Reading a nanobody interface on a Devosia gene transfer agent family protein

A tryptophan marks this site, lying in a mostly helical patch among leucines, an isoleucine, an arginine and an aspartate. The target is a gene transfer agent family protein from Devosia, possibly just one domain of it, and the binder is a nanobody (VHH). All structures and effects described here are model predictions, and none has been tested experimentally.

Target sequence: MHNAFFGDRERDFSLTPHLIPELEKLTGKEIAAIIEGTRRMGYAEMVHAVRLGLIGAGAHPQEAAELVQTYVEAHPLGELHLLALNILTDLWTGTSEGVTDEVAA

Starting nanobody: QVQLQESGGGLVQPGGSLRLSCAASGRISRNNIMSWFRQAPGKEREFVAVAYRGNIFTFYADSVQGRFTVSRDDAKNTVYLQMNSLKPEDTAVYYCAIDDGSSFREEDLYWGQGTQVTVSS

Modelled complex:
């Protein structure tokens, strides 16, 4: 799970593995191509990763779509890119809820 | 606070290779991002490369694309920079940096002391 200020408050993002089929459907690409497309600042890849990240963290689908549309109209594309990179990194590493944060003190 | 320790710098001939390492210790954010910057004499510090956890995403400055490879060992909180086909213009102090969050803004980075790389015939 990733947390970031988004729109008018801090929000959680959790693109869970069971949402991967929907991400593939929305982009028309397999997950590997979506990851590579996000690296290259692919707009559809970034927008759908962020929107499904909101949905996976509990946002209503219509609300998530409106939040993302409002965000992209008000913020530099680079900020959307950084957010999408973090969401996909959490999906890739699988470290959000199943791993204690025990890096040596 | 986090501590960064770079190593692997030195003198090398043009066309040669070096491998830099940077180990992070202390309080390290779960979502840390590790990167390399460099500063040549009389020039501003410039971005070189960045690696996200799991090596899922890596990015490079245009000047090093295809010659340098960044990677990380997340278990050791260590980032590496493999530098191949080195040129005199790669001569600089190389700095390791770590982001204590999801942001990639220079003001939010923690910096190492740097390691000198000199490419000279």
């Amino acid at each position: 799970m990733h947390n970031a200020f988004f729109g008018d408050r801090e929000r959680d993002f959790s693109l869970t593995p069971h949402l991967i089929p929907e991400l593939e459907k929305l982009t028309g690409k397999e997950i590997a191509a979506i990851i590579e497309g996000t690296r290259r600042m692919g707009y559809a890849e970034m927008v759908h990763a962020v929107r499904l990240g909101l949905i996976g963290a509990g946002a209503h689908p219509q609300e998530a779509a409106e939040l993302v549309q409002t965000y992209v109209e008000a913020h530099p594309l680079g900020e959307l890119h950084l957010l999408a990179l973090n969401i996909l990194t959490d999906l890739w590493t699988g470290t959000s809820e199943g791993v204690t944060d025990e890096v040596a003190a | 606070q986090v501590q960064l320790q770079e190593s692997g710098g030195g003198l090398v001939q043009p066309g040669g290779s070096l491998r830099l390492s940077c180990a992070a210790s202390g309080r390290i954010s779960r979502n840390n991002i590790m990167s390399w910057f460099r500063q040549a004499p009389g020039k501003e510090r410039e971005f070189v490369a960045v690696a996200y956890r799991g090596n899922i995403f890596t990015f490079y400055a245009d000047s090093v694309q295809g010659r340098f490879t960044v990677s990380r060992d997340d278990a050791k909180n260590t980032v590496y920079l493999q530098m191949n086909s080195l040129k005199p213009e790669d001569t600089a102090v190389y700095y390791c940096a770590i982001d204590d969050g999801s942001s990639f803004r220079e003001e939010d980075l923690y910096w190492g002391q740097g390691t000198q790389v000199t490419v000279s015939s």

Residues are numbered sequentially along each chain, without an antibody numbering scheme. Each step mutates the running best, initially the starting nanobody, and is compared with it.

Step 1. The first mutation is Tyr52→Val in the binder's CDR2, where the tyrosine rests against target Leu85. For this variant, the predicted binding affinity declines sharply. No reliable bound arrangement emerges, so there are no new contacts to read. Valine is hydrophobic but short, and probably cannot cover the surface that the ring does. Tyr52 stays.

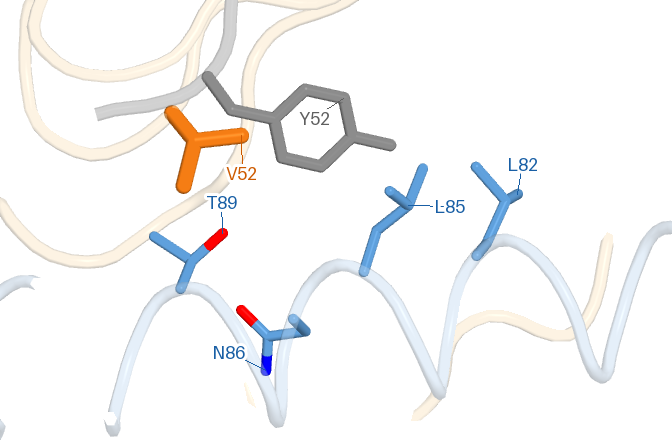
Tyr52→Val near target Leu82, Leu85, Asn86 and Thr89, with the old side chain in gray, the new one in orange and target residues in blue. In every panel, a dashed line is a polar contact in that particular model; the text follows the consensus of the predictions, so the two can differ.

Step 2. Arg53→Thr and Ile56→Leu come together in CDR2. Arg53 forms a salt bridge with target Asp90, hydrogen bonds to Thr93 and Thr95, and lies against Thr89 and Thr93. Ile56 touches target Ile35, Thr89 and Trp92, while its backbone hydrogen bonds to Arg39. The variant is predicted to bind much less strongly than the running best, and its placement is uncertain. Threonine cannot supply the salt bridge, and leucine branches differently from isoleucine, but this pair cannot tell us which matters. Both are dropped.

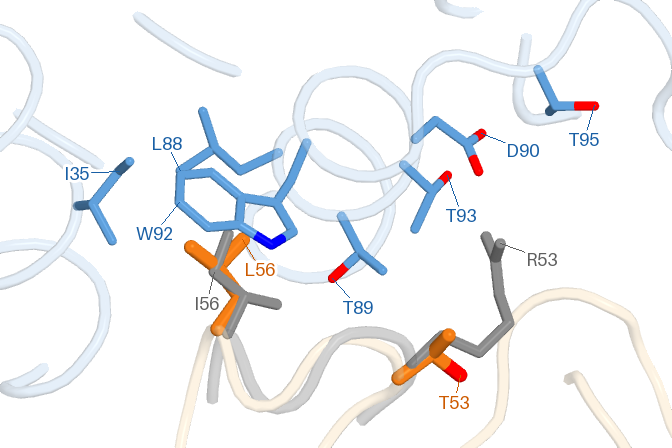
Arg53→Thr and Ile56→Leu beside target Ile35, Thr89, Asp90, Trp92 and Thr93.

Step 3. Arg53→Ser changes only the arginine that pairs with target Asp90 and reaches Thr93 and Thr95. In the model, this mutation seems highly unfavorable to binding, and the complex is left poorly defined. Serine can hydrogen bond, but it likely lacks the reach and positive charge that this acidic, hydroxyl-rich spot calls for. Arg53 is retained.

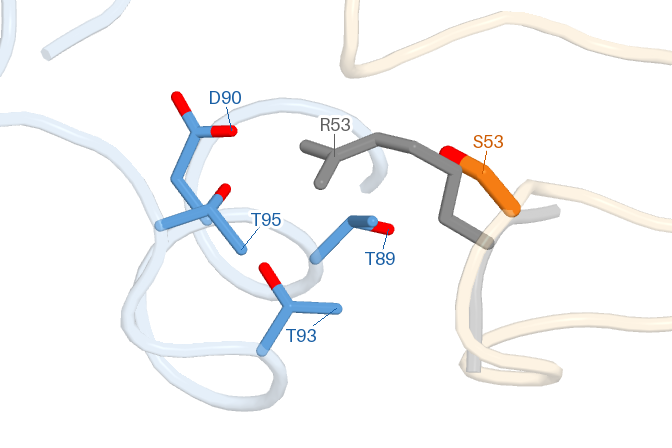
Arg53→Ser, overlaid on the earlier design's pose, with target Thr89, Asp90, Thr93 and Thr95.

Step 4. Phe57→Ile replaces a CDR2 ring that nestles among target Ile35, Thr38, Arg39, Leu85 and Leu88. Judged against the running best, the variant's predicted hold on the target is far looser. The model cannot place it with confidence. Isoleucine keeps the greasy character, which suggests that the breadth and flatness of the ring also count. Phe57 remains.

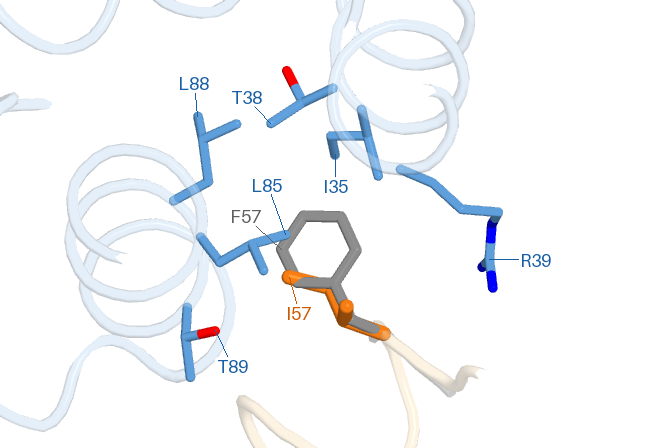
Phe57→Ile, superimposed on the earlier pose, among target Ile35, Thr38, Arg39, Leu85 and Leu88.

Step 5. Gly26→Phe and Arg30→Tyr put two aromatics into CDR1. Gly26 only grazes target Ala104, whereas Arg30 hydrogen bonds to the backbone of target Met1 and leans on Asp101. Introducing the pair greatly lowers the computed affinity, with no dependable structure to inspect. Losing the arginine's polar contacts could be responsible, as could forcing a bulky residue into a flexible glycine position. Neither mutation is kept.

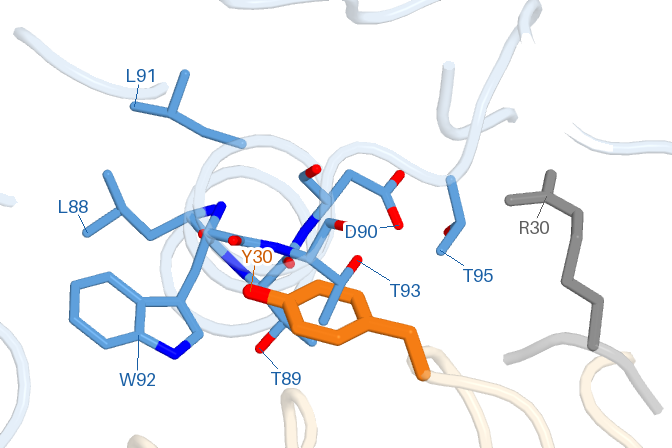
Arg30→Tyr, laid onto the earlier pose, near target Thr89, Asp90, Trp92 and Thr93.

Step 6. Phe59→Thr alters the CDR2 residue that sits against target Arg39, His81 and Leu85. Here the modelled affinity falls steeply, and the binder finds no convincing position. A phenyl ring can lie along arginine and histidine side chains while also covering a leucine, and a small polar threonine presumably does little of that. Phe59 stays.

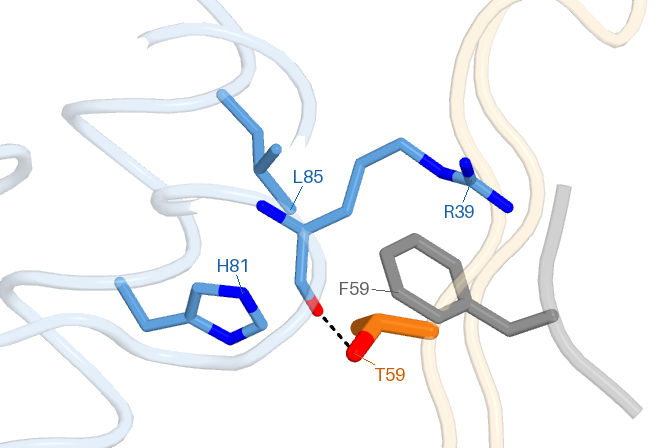
Phe59→Thr with target Arg39, His81 and Leu85.

Step 7. Arg53→Tyr puts a large, neutral side chain in place of the binder's partner for target Asp90, Thr93 and Thr95. This variant is expected to bind the target far more weakly than the running best. Its docking is unresolved. Since serine and tyrosine both fare badly, bulk and a hydroxyl appear to be no substitute for a flexible, positively charged arm. The arginine is kept.

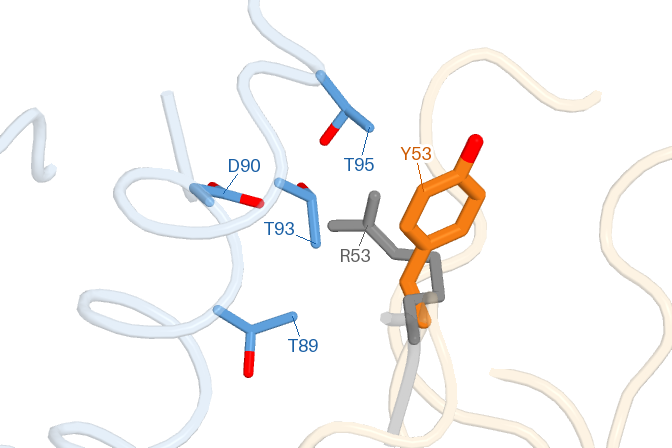
Arg53→Tyr next to target Thr89, Asp90, Thr93 and Thr95.

Step 8. Phe57→Val returns to the ring surrounded by target Ile35, Thr38, Arg39, Leu85 and Leu88. Placed in the running best, valine appears strongly unfavorable to predicted binding, and no trustworthy complex results. It is smaller still than isoleucine and would plausibly leave much of this hydrophobic patch uncovered. The mutation is discarded.

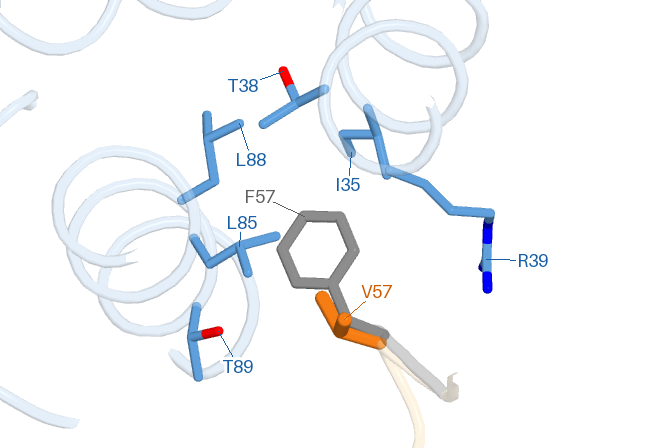
Phe57→Val, set on the earlier pose, with target Ile35, Thr38, Arg39, Leu85 and Leu88.

Step 9. Tyr52→Glu swaps the ring on target Leu85 for a carboxylate. Compared with the running best, the computed grip is much looser, and the binding geometry is unclear. Burying a charge against leucine is costly, which probably adds to the loss of the ring. The starting nanobody is still the running best.

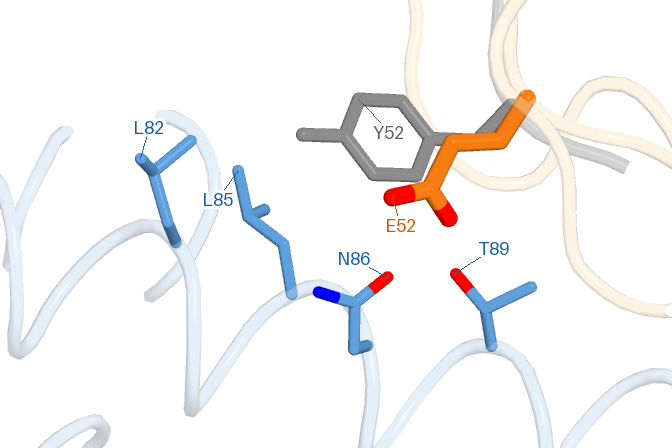
Tyr52→Glu, overlaid on the earlier pose, facing target Leu82, Leu85, Asn86 and Thr89.

Step 10. Asn32→Gln lengthens a CDR1 side chain that has no consistent contact with the target. Introducing it raises the binder's predicted affinity. Gln32 now lies against target Thr89 and hydrogen bonds to Asp90, so the extra methylene seems to bring the amide within reach. The whole binder also shifts: its Arg53 gains a hydrogen bond to the backbone of target Gly94, its Phe104 meets Asn86, and its Ile56 loses the backbone bond to Arg39. The benefit may therefore extend beyond the glutamine's own contacts. This variant becomes the running best.

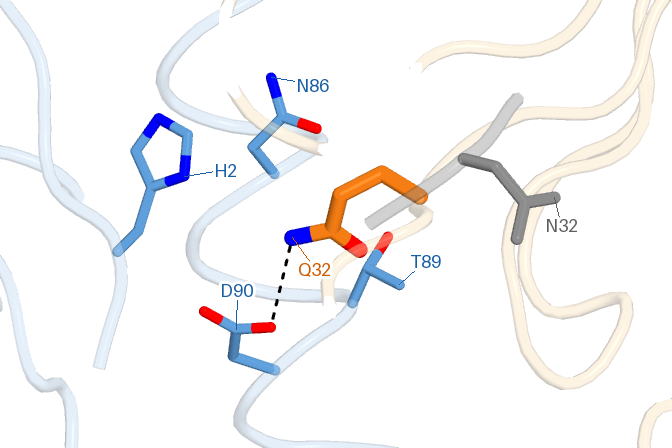
Asn32→Gln with target His2, Asn86, Thr89 and Asp90.

Step 11. Tyr52→Phe removes the hydroxyl from a ring that now touches target Leu85 and Thr89. For this variant, the predicted affinity improves greatly. Phe52 keeps both contacts and adds target Leu82. Elsewhere, the backbone of binder Gly101 gains a hydrogen bond to target Asn86, while binder Phe104 loses contact with that residue. The likely explanation is that this leucine-lined spot suits the ring but poorly accommodates a polar tip. Phe52 is carried forward with Gln32.

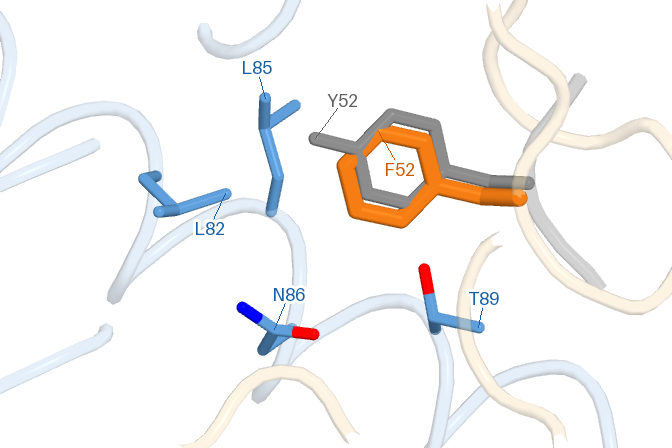
Tyr52→Phe against target Leu82, Leu85, Asn86 and Thr89.

Step 12. Phe52→Trp enlarges the ring seated on target Leu82, Leu85 and Thr89. The variant is modelled as binding much less strongly than the running best, and it has no well-defined bound position. The indole is probably too big for the space, so being aromatic is not sufficient. Phe52 stays.

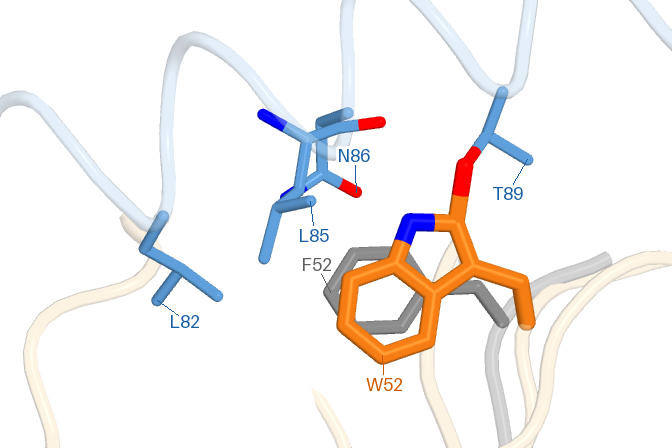
Phe52→Trp beside target Leu82, Leu85, Asn86 and Thr89.

Step 13. Phe52→Met and Phe59→Asn replace two binder rings, the first on target Leu82, Leu85 and Thr89, the second on Arg39, His81 and Leu85. Together they seem very unfavorable to binding in the prediction, which settles on no clear complex. Both rings cover Leu85, and a flexible chain plus a small amide may cover it poorly. Methionine cannot be judged separately here, especially as position 59 has already proved sensitive. Both are set aside.

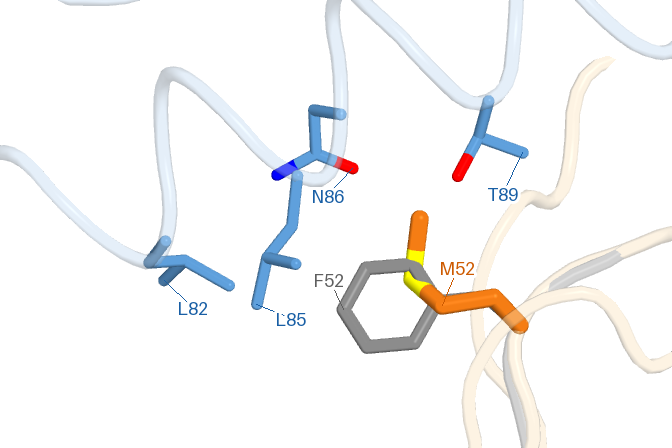
Phe52→Met, superimposed on the earlier pose, with target Leu82, Leu85, Asn86 and Thr89.

Step 14. Ile28→His changes a CDR1 residue that just brushes target Thr100. Judged against the running best, the predicted hold is neither clearly firmer nor looser. His28 makes no lasting contact with the target, which fits a peripheral position with little to gain or lose. The running best keeps Ile28.

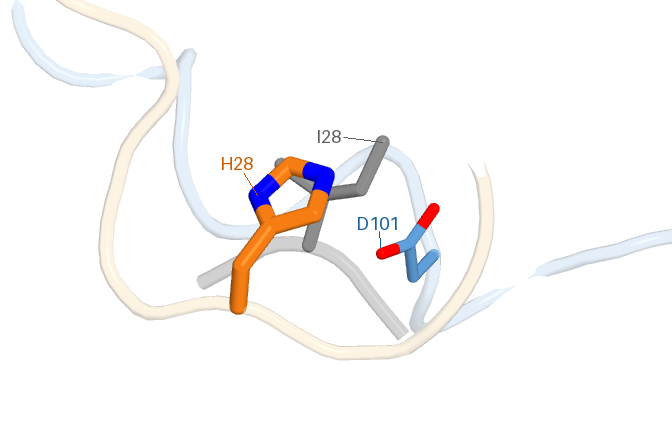
Ile28→His near target Asp101.

Step 15. Phe57→Arg puts a charge where the ring now touches target Ile35, Arg39, Leu85 and Leu88. Introducing it lowers the expected affinity severely and leaves the binder's placement in doubt. The arginine would face hydrophobic side chains and another positive charge. Taken with isoleucine and valine, this points to a need for a broad, nonpolar face, and Phe57 is retained.

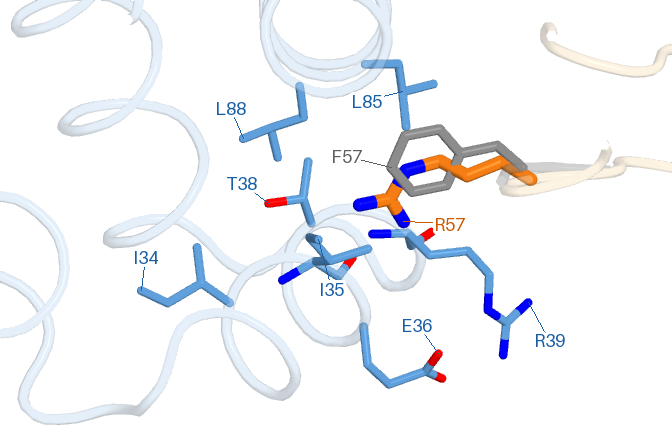
Phe57→Arg, laid onto the earlier pose, among target Ile35, Arg39, Leu85 and Leu88.

Step 16. Phe52→Ala trims the side chain on target Leu82, Leu85 and Thr89 to a methyl group. The computed affinity declines heavily, and the model offers no credible arrangement. Alanine presumably leaves a gap, as valine would. With tryptophan also disfavored, the acceptable size range looks narrow. Phe52 remains.

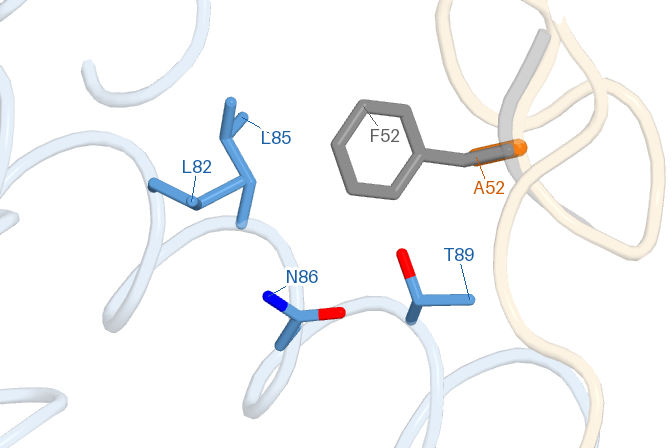
Phe52→Ala, set on the earlier pose, with target Leu82, Leu85, Asn86 and Thr89.

Step 17. Ser102→Gly and Phe104→Leu are both in CDR3. Ser102 skims target His2, Asn3 and Ala4, and Phe104 rests on target Glu79 and Leu82. This variant is predicted to bind more strongly than the running best. The backbone of Gly102 now hydrogen bonds to target Asn86, taking over from binder Gly101, and Leu104 keeps only the Leu82 contact. Glycine may let the loop settle more comfortably, but the contacts do not clearly explain the gain, and neither mutation can take the credit alone. Both are carried forward.

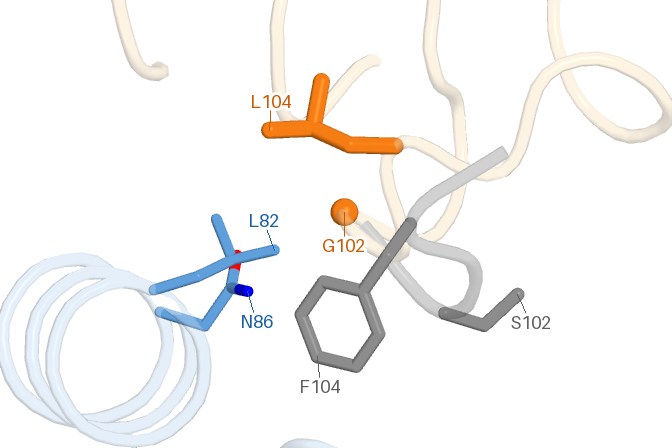
Ser102→Gly and Phe104→Leu, with the old binder laid onto the new pose, near target Leu82 and Asn86.

Step 18. Arg30→Ser is combined with Gly102→Ser. By now binder Arg30 hydrogen bonds to target His2 and the Met1 backbone and forms a salt bridge with Asp90, while the Gly102 backbone bonds to target Asn86. The pair appears unfavorable to modelled binding. Ser30 merely grazes target Val99, Ser102 has no persistent contact, and the Asn86 bond returns to binder Gly101. Losing the arginine's polar network is a plausible cause, although the CDR3 change may contribute. Neither is adopted.

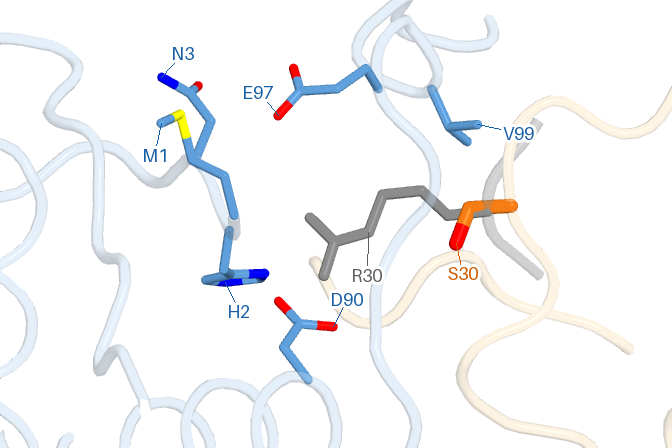
Arg30→Ser with target Met1, His2, Asp90 and Val99.

The best design overall comes from step 17 and carries Asn32→Gln, Tyr52→Phe, Ser102→Gly and Phe104→Leu. It is predicted to bind far better than the start, with a confidently modelled interface.

Final nanobody: QVQLQESGGGLVQPGGSLRLSCAASGRISRNQIMSWFRQAPGKEREFVAVAFRGNIFTFYADSVQGRFTVSRDDAKNTVYLQMNSLKPEDTAVYYCAIDDGGSLREEDLYWGQGTQVTVSS

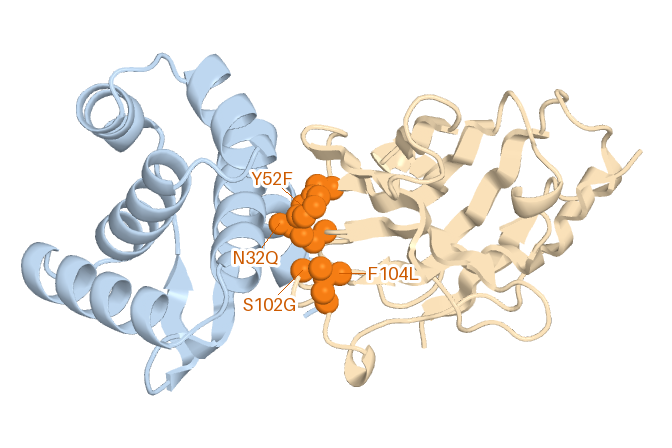
The whole final complex, with the target in pale blue, the binder in pale orange and side chains that differ from the start as orange spheres.

For this target, the predictions favor a hydrophobic CDR2 core around target Leu85, supplied by binder Phe52, Phe57 and Phe59. Phe52 also covers target Leu82 and Thr89, Phe57 reaches Ile35, Arg39 and Leu88, and Phe59 meets Arg39 and His81. Binder Ile56 extends the patch to target Trp92 and again has its backbone bond to Arg39, though it is never varied alone.

Beside that core, the models favor long polar side chains. Binder Arg53 and Arg30 both pair with target Asp90, with firmer evidence for Arg53. In the final model, binder Gln32 lies on target Thr89 and hydrogen bonds to Asn86. In CDR3, Gly102 and Leu104 are favored as a pair, meeting target Asn86 and Leu82.

The predictions argue against shrinking any of the three phenylalanines, putting a charge at 52 or 57, adding a hydroxyl or a larger ring at 52, or giving up the positive charge at 53.